Scientist: The target is the PX domain of human sorting nexin-29.

Target sequence: ALINVWIPSVFLRGKAANAFHVYQVYIRIKDDEWNIYRRYTEFRSLHHKLQNKYPQVRAYNFPPKKAIGNKDAKFVEERRKQLQNYLRSVMNKVIQMVPEFAASPKKETLIQLMPFFVDITPPG

Starting binder sequence: MKLIVPGMPYFEDEELKKKIKKKVDEAVEEIKKKYSKEEVLKKAEEGEEVEKVKVDDETILLFYLEKISEDSFMVNVLVYDEKDLQ

Modelled complex:
Amino acid sequence: ALINVWIPSVFLRGKAANAFHVYQVYIRIKDDEWNIYRRYTEFRSLHHKLQNKYPQVRAYNFPPKKAIGNKDAKFVEERRKQLQNYLRSVMNKVIQMVPEFAASPKKETLIQLMPFFVDITPPG
Amino acid sequence: MKLIVPGMPYFEDEELKKKIKKKVDEAVEEIKKKYSKEEVLKKAEEGEEVEKVKVDDETILLFYLEKISEDSFMVNVLVYDEKDLQ
């Protein structure tokens, strides 16, 4: 089954010292596609949870919290690429370790496994 | 060559969203006209911005490309406040 994840855009939210970047994450599973919007700390929370569940995730390249020039376009673009590669590694790991998902990849199954992927407009 | 834009950044400001969408659509068409497939591949491999577009006094778009397949590329857009780019 064809499963793809990208981070095609980044934008700034908040003002001045409280500003933070929001990453658009685009997910496609067969005919299903959707976007979610997450900031760095949400990715870091996901990584923390996954390290505990799948020890091999500890070795995945995850961008550091501390960085010089964190509003610089070059820094943000590098972080976007690193987070995108990280999510692709995570997706591959889930496919490897969760037979239910591998045999029948579905949006609902992914969200149940990792609520990180839930739409911001929940079904009610 | 196919350039893919898989959606738009989230914006609460609908007027800004419309302006950005228009600029993104225009930039995609300009990239298709301006660059050969080999040039697009080189930009994607080097990770360099392919276009920089001013939307208004405060908002700038930076465009990057990423290879998906032999004939298709993802268009990645960073939305910046001009003050942040120095």
């Amino acid at each position: 089954a064809l499963i793809n994840v990208w981070i095609p855009s980044v934008f700034l939210r908040g003002k001045a010292a409280n500003a933070f970047h929001v990453y658009q994450v685009y997910i496609r599973i067969k005919d299903d596609e959707w976007n979610i919007y997450r900031r760095y700390t949400e990715f870091r929370s996901l990584h923390h949870k996954l390290q505990n569940k799948y020890p091999q995730v500890r070795a995945y390249n995850f961008p550091p919290k501390k960085a010089i020039g964190n509003k610089d376009a070059k820094f943000v673009e590098e972080r976007r690429k690193q987070l995108q590669n990280y999510l692709r590694s995570v997706m591959n790991k889930v496919i490897q370790m969760v037979p239910e998902f591998a045999a029948s990849p579905k949006k609902e199954t992914l969200i149940q496994l990792m609520p990180f992927f839930v739409d911001i407009t929940p079904p009610g | 060559m196919k350039l893919i834009v898989p959606g738009m950044p989230y914006f609460e400001d609908e007027e800004l969203k419309k302006k950005i969408k228009k600029k993104v659509d225009e930039a995609v068409e300009e990239i298709k006209k301006k660059y050969s497939k080999e040039e697009v591949l080189k930009k994607a491999e080097e990770g360099e911005e392919v276009e920089k577009v001013k939307v208004d006094d405060e908002t700038i778009l930076l465009f990057y490309l990423e290879k998906i397949s032999e004939d298709s590329f993802m268009v990645n857009v960073l939305v910046y406040d001009e003050k942040d780019l120095q």

Colleague: All the structures and changes in binding we discuss are computed, not measured.

Scientist: The first step is Y64G, in the binder's third strand. What happens?

Colleague: The design ranks lower, so Y64 stays. The tyrosine rests against target E77, and glycine loses that contact. The binder's E66 also loses its salt bridge to target R80. Glycine has no side chain and generally suits strands poorly, so both packing and strand stability may suffer.

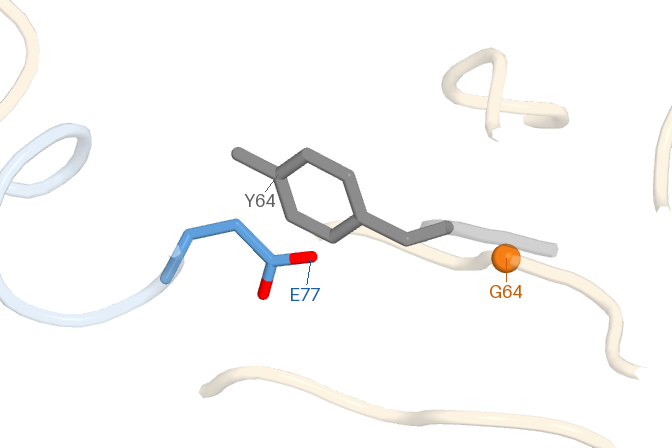
Binder Y64G beside target E77, with the old side chain in gray, the new residue in orange and the target's residues in blue. These views use one predicted model apiece and draw its polar contacts as dashes; the text goes by what most predictions agree on, which may be fewer bonds.

Scientist: What about M8Q+M74V?

Colleague: The pair is predicted to be tolerated, without a gain, and is not kept. In the binder's loop, position 8 holds its hydrogen bond to target Y37, which uses the backbone and so need not depend on methionine. On strand 4, the smaller valine still reaches target W6, suggesting that either hydrophobic residue can serve there.

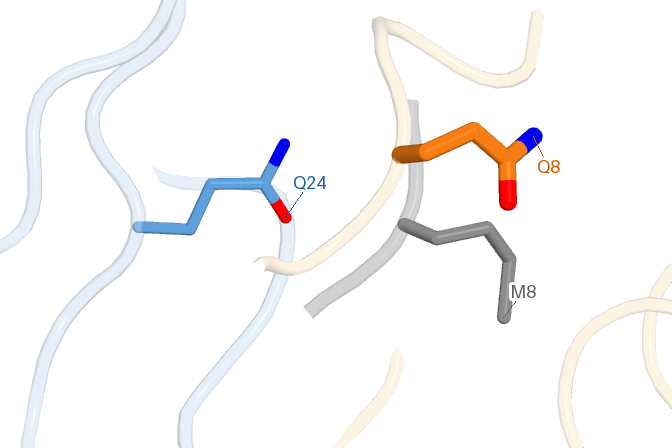
The binder's M8Q substitution, shown with target Q24.

Scientist: And Y64K+V79I, in strands 3 and 4?

Colleague: The ranking is about level, so we stay with the starting design. Lysine preserves the packing against target E77 and adds a salt bridge to it. Compared with glycine, this suggests that a long side chain is useful here but need not be aromatic. Binder I79, like valine, pairs its backbone with target V10 and lies against target F11.

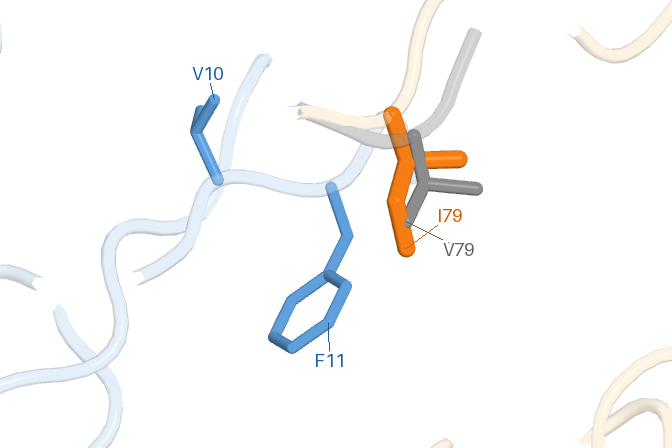
Binder V79I with target V10 and F11.

Scientist: How does the loop respond to G7Q+Y10M?

Colleague: The modelled interaction is essentially unchanged, and neither substitution is carried forward. Binder G7 only grazes target Q24, whereas glutamine makes a backbone hydrogen bond to it and also bonds to target N35. Methionine at 10 gives up the tyrosine's contact with target F11 but stays against target Y37, adding a backbone hydrogen bond. The gains and losses may offset each other.

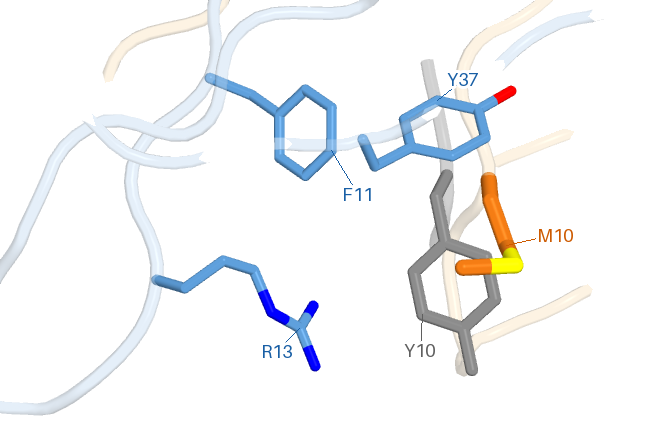
Binder Y10M near target F11, R13 and Y37.

Scientist: What does the larger ring of Y80W do on strand 4?

Colleague: It is predicted to be tolerated but no better, so Y80 remains. Tyrosine contacts target D72, A73 and V76, and tryptophan extends that patch to H21 and K71. Meanwhile, binder E66 loses its salt bridge to target R80, and binder I68 leaves target W6. Wider coverage in one place may be paid for in another.

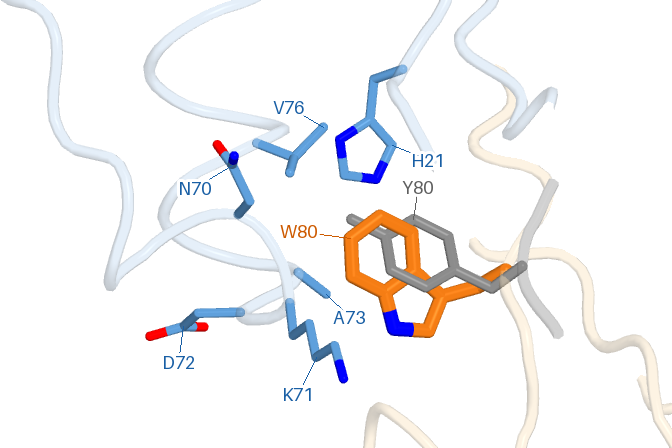
Binder Y80W among target H21, N70, K71, D72, A73 and V76.

Scientist: How does P9G+D81F fare?

Colleague: It ranks about the same and is set aside. The binder's loop proline sits against target S9 and F11, and glycine trades that packing for a backbone hydrogen bond to target Y37. On strand 4, D81 has no lasting contact, and phenylalanine only brushes target L12 and G14, probably burying too little of its ring to help.

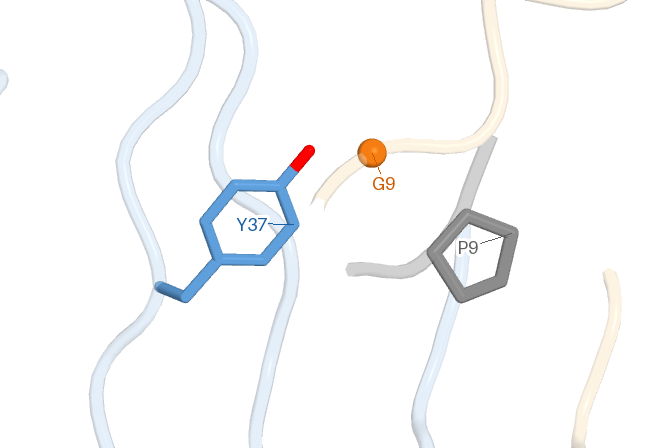
Binder P9G with target Y37, the old binder superimposed on the new pose.

Scientist: And L78F, also on strand 4?

Colleague: That is predicted to be severely damaging, and L78 stays. Leucine fits against target V10 and E77, between binder V77 and V79, which hydrogen-bond to the target's backbone. With phenylalanine, the binder cannot be placed reliably, so its contacts are uncertain. A plausible inference is that the rigid, bulkier ring does not fit and disturbs the strand pairing.

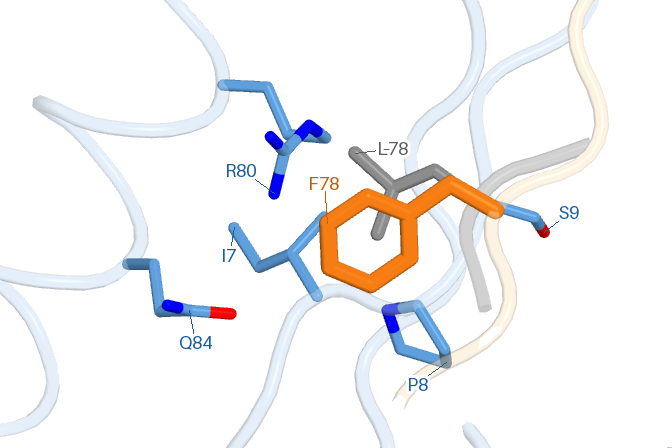
Binder L78F with target I7, P8, S9, R80 and Q84, the old binder superimposed on the new pose.

Scientist: What comes of P6I, in the loop?

Colleague: The binder is predicted to bind much more tightly, and this becomes the best design so far. Isoleucine retains the proline's contacts with target P8 and Y26 and adds a backbone hydrogen bond to target Q24. Proline lacks an amide hydrogen and restricts the backbone, so replacing it may let the loop make that bond while keeping a hydrophobic side chain against the target's rings.

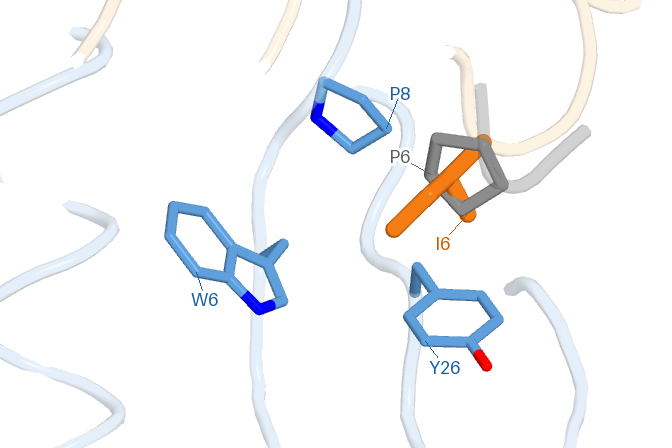
Binder P6I beside target W6, P8 and Y26.

Scientist: With I6 in place, what does F11P+D81K do?

Colleague: The calculation disfavors it, and the pair is dropped. In the loop, the binder's F11 lies against the target's F11, while proline only skims that residue and target L12 and R13. Lysine at 81 gains contact with target L12, but binder I6 loses target P8 and binder L78 loses target V76. Poorer hydrophobic packing may be responsible, though this step cannot separate the substitutions.

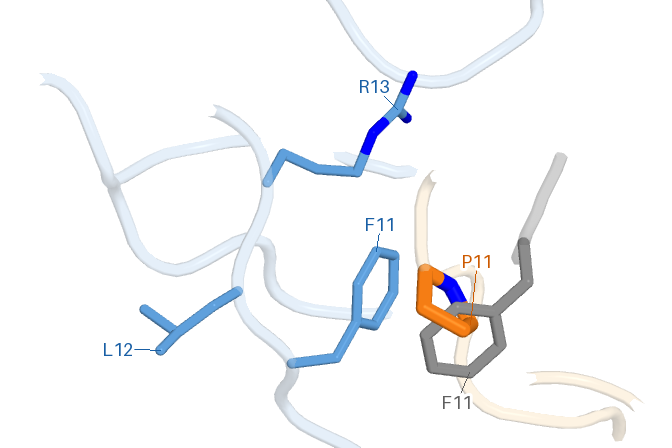
Binder F11P facing target F11, L12 and R13.

Scientist: Suppose the pair is I60V+D81K instead?

Colleague: It ranks higher, and both substitutions join the best design so far. Neither position 60, on strand 3, nor position 81 holds a steady contact with the target before or after. Elsewhere, binder E48 gains a salt bridge to target K74. The effect may be indirect, through charge or the binder's own packing, and neither substitution can take the credit alone.

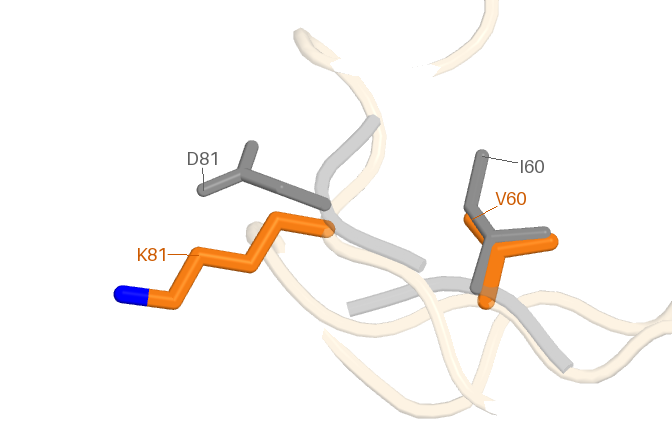
Binder I60V+D81K, with no target residue near enough to show.

Scientist: What happens with F11P alone on that design?

Colleague: The ranking hardly moves, and phenylalanine is retained. Here binder F11 has no persistent target contact, so there may be little to lose, and proline just grazes target F11. Binder Y80 gains contact with target D72, while binder I6 loses its hold on target W6, P8 and Q24. The cost of proline at 11 may depend on the surrounding sequence.

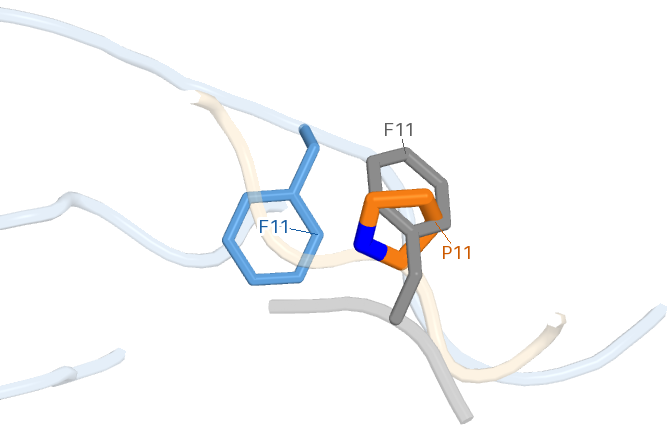
Binder F11P with target F11, the old binder overlaid on the new pose.

Scientist: How about N76I, on strand 4?

Colleague: The modelled interaction gets weaker, so N76 stays. Both side chains contact target P8 and R80, but with isoleucine, binder I6 loses target W6 and P8, and binder P9 loses target S9. A branched hydrophobic residue may suit the charged arginine less well than asparagine does, or it may displace the loop.

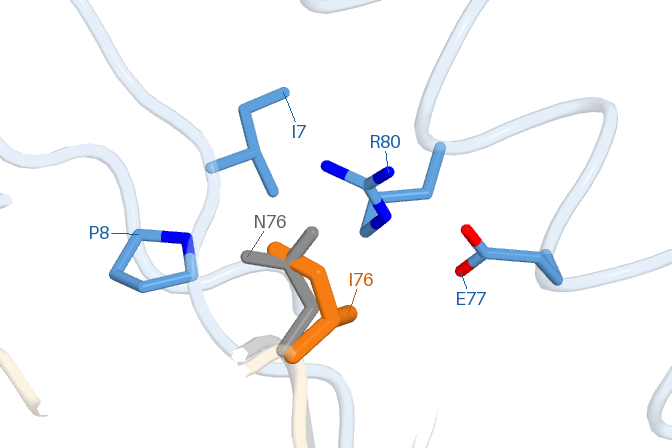
Binder N76I among target I7, P8, E77 and R80.

Scientist: And the charge reversal K67E, on strand 3?

Colleague: It is predicted to be advantageous and is carried forward into the best design so far. Neither lysine nor glutamate steadily touches the target, and binder L78 loses its contact with target A73, so the contacts do not explain the gain. One possibility is a longer-range attraction, since the neighboring binder E66 engages target R80 and R88.

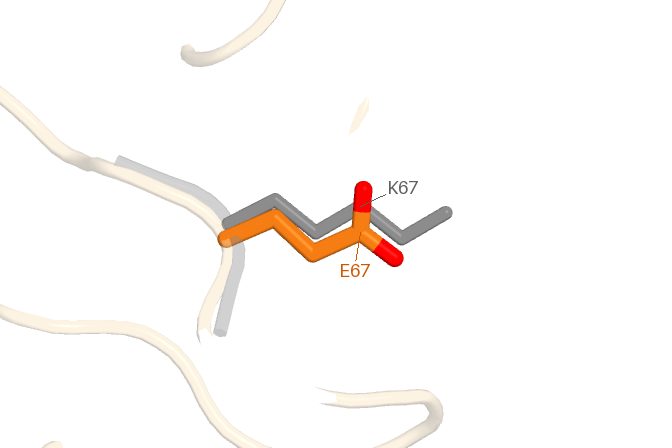
Binder K67E, with no target residue within drawing distance.

Scientist: What does I68K do next door?

Colleague: That design is predicted to bind more weakly, so I68 is kept. Lysine still lies against target W6, as isoleucine does, but binder E66 loses its salt bridge to target R80. Isoleucine is probably the better partner for the tryptophan ring, and a positive charge here may compete for the binder's glutamate.

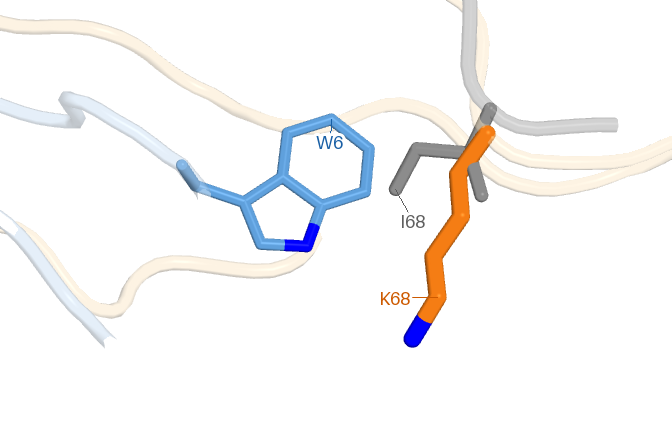
Binder I68K next to target W6.

Scientist: Where does G7A+E66T land?

Colleague: It ranks slightly lower and is not adopted. On strand 3, E66 forms salt bridges with target R80 and R88, hydrogen-bonds to target Q84 and touches target W6. The short, neutral threonine offers only a hydrogen bond to R80. Alanine at 7, like glycine, makes just glancing contact. New interactions, including a hydrogen bond from binder N76 to target E77, may soften the loss.

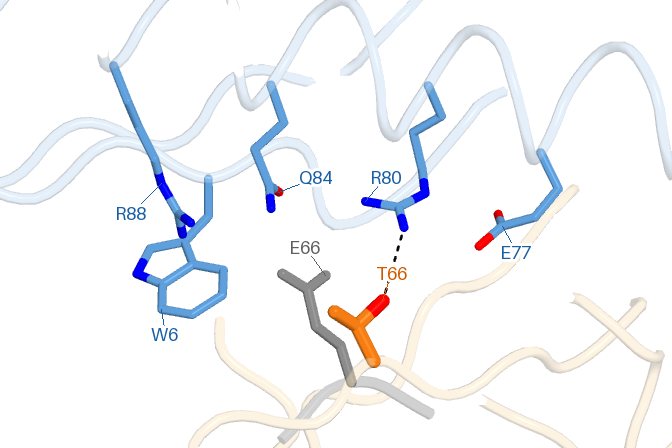
Binder E66T with target W6, E77, R80, Q84 and R88.

Scientist: What is the effect of E30K+E58D?

Colleague: The calculation is indifferent to it, and the best design so far stands. Binder position 30 is in the first helix and 58 is in a loop, and neither engages the target with either side chain. Even a charge reversal can apparently pass unnoticed outside the interface.

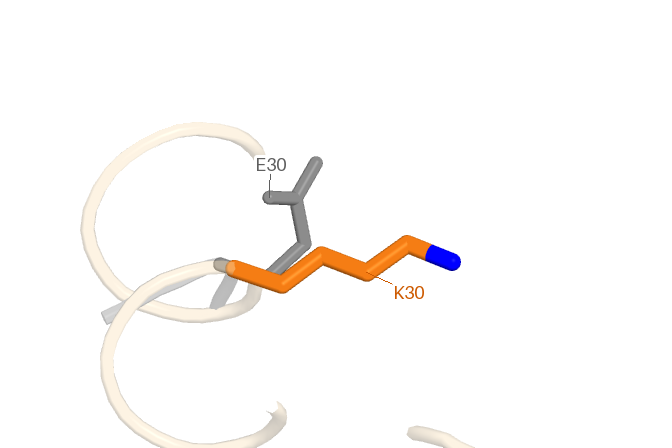
Binder E30K, with no target residue close enough to appear.

Scientist: And Y10F+E66N?

Colleague: The pair is strongly disfavored by the calculation and is discarded. Asparagine touches target W6 and hydrogen-bonds to target R80 and Q84, but cannot form the salt bridges. Phenylalanine keeps target Y37 and gains a backbone hydrogen bond to target R13, yet loses target F11, and binder I6 slips off target W6 and P8. Losing the charge at 66 probably contributes, but the threonine variant also lacks it and falls only slightly, so charge alone cannot explain this drop.

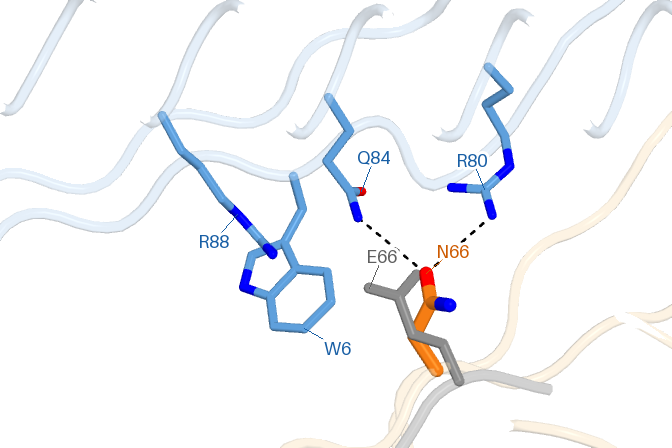
Binder E66N with target W6, R80, Q84 and R88.

Scientist: Which design is best overall?

Colleague: The one carrying P6I+I60V+K67E+D81K. It ranks far higher than the start, and its interface is predicted with confidence.

Its sequence is: MKLIVIGMPYFEDEELKKKIKKKVDEAVEEIKKKYSKEEVLKKAEEGEEVEKVKVDDETVLLFYLEEISEDSFMVNVLVYKEKDLQ

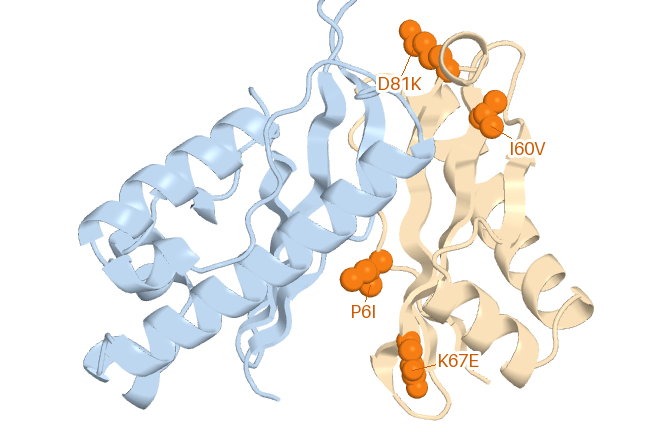
The final complex, with the target in pale blue, the binder in pale orange and the side chains that differ from the start as orange spheres.

Scientist: What does this target want from a binder, then?

Colleague: The predictions favor a strand that pairs with the target's backbone, as binder V77 and V79 do along target P8 and V10. Between them, they favor leucine at 78 against target V10, V76 and E77. Nearby, the small polar N76 suits target P8 and R80, while either tyrosine or tryptophan serves at binder position 80.

In the binder's loop, they favor isoleucine at 6, covering target W6, P8 and Y26 while its backbone bonds to target Q24. Binder positions 8 to 10, near target F11 and Y37, accept more variety. On strand 3, the preference is for a substantial side chain at 64 against target E77, glutamate at 66 for target R80, Q84 and R88, and glutamate over lysine at 67. Hydrophobic residues at binder 68 and 74 cover target W6. I60V+D81K is favored as a pair, without direct contact.

The predictions argue against glycine at binder position 64, lysine at 68, isoleucine at 76 and especially phenylalanine at 78, and both designs that neutralize E66 rank lower. Extra contacts alone do not reliably improve predicted binding, so each is best judged alongside what the rest of the interface loses.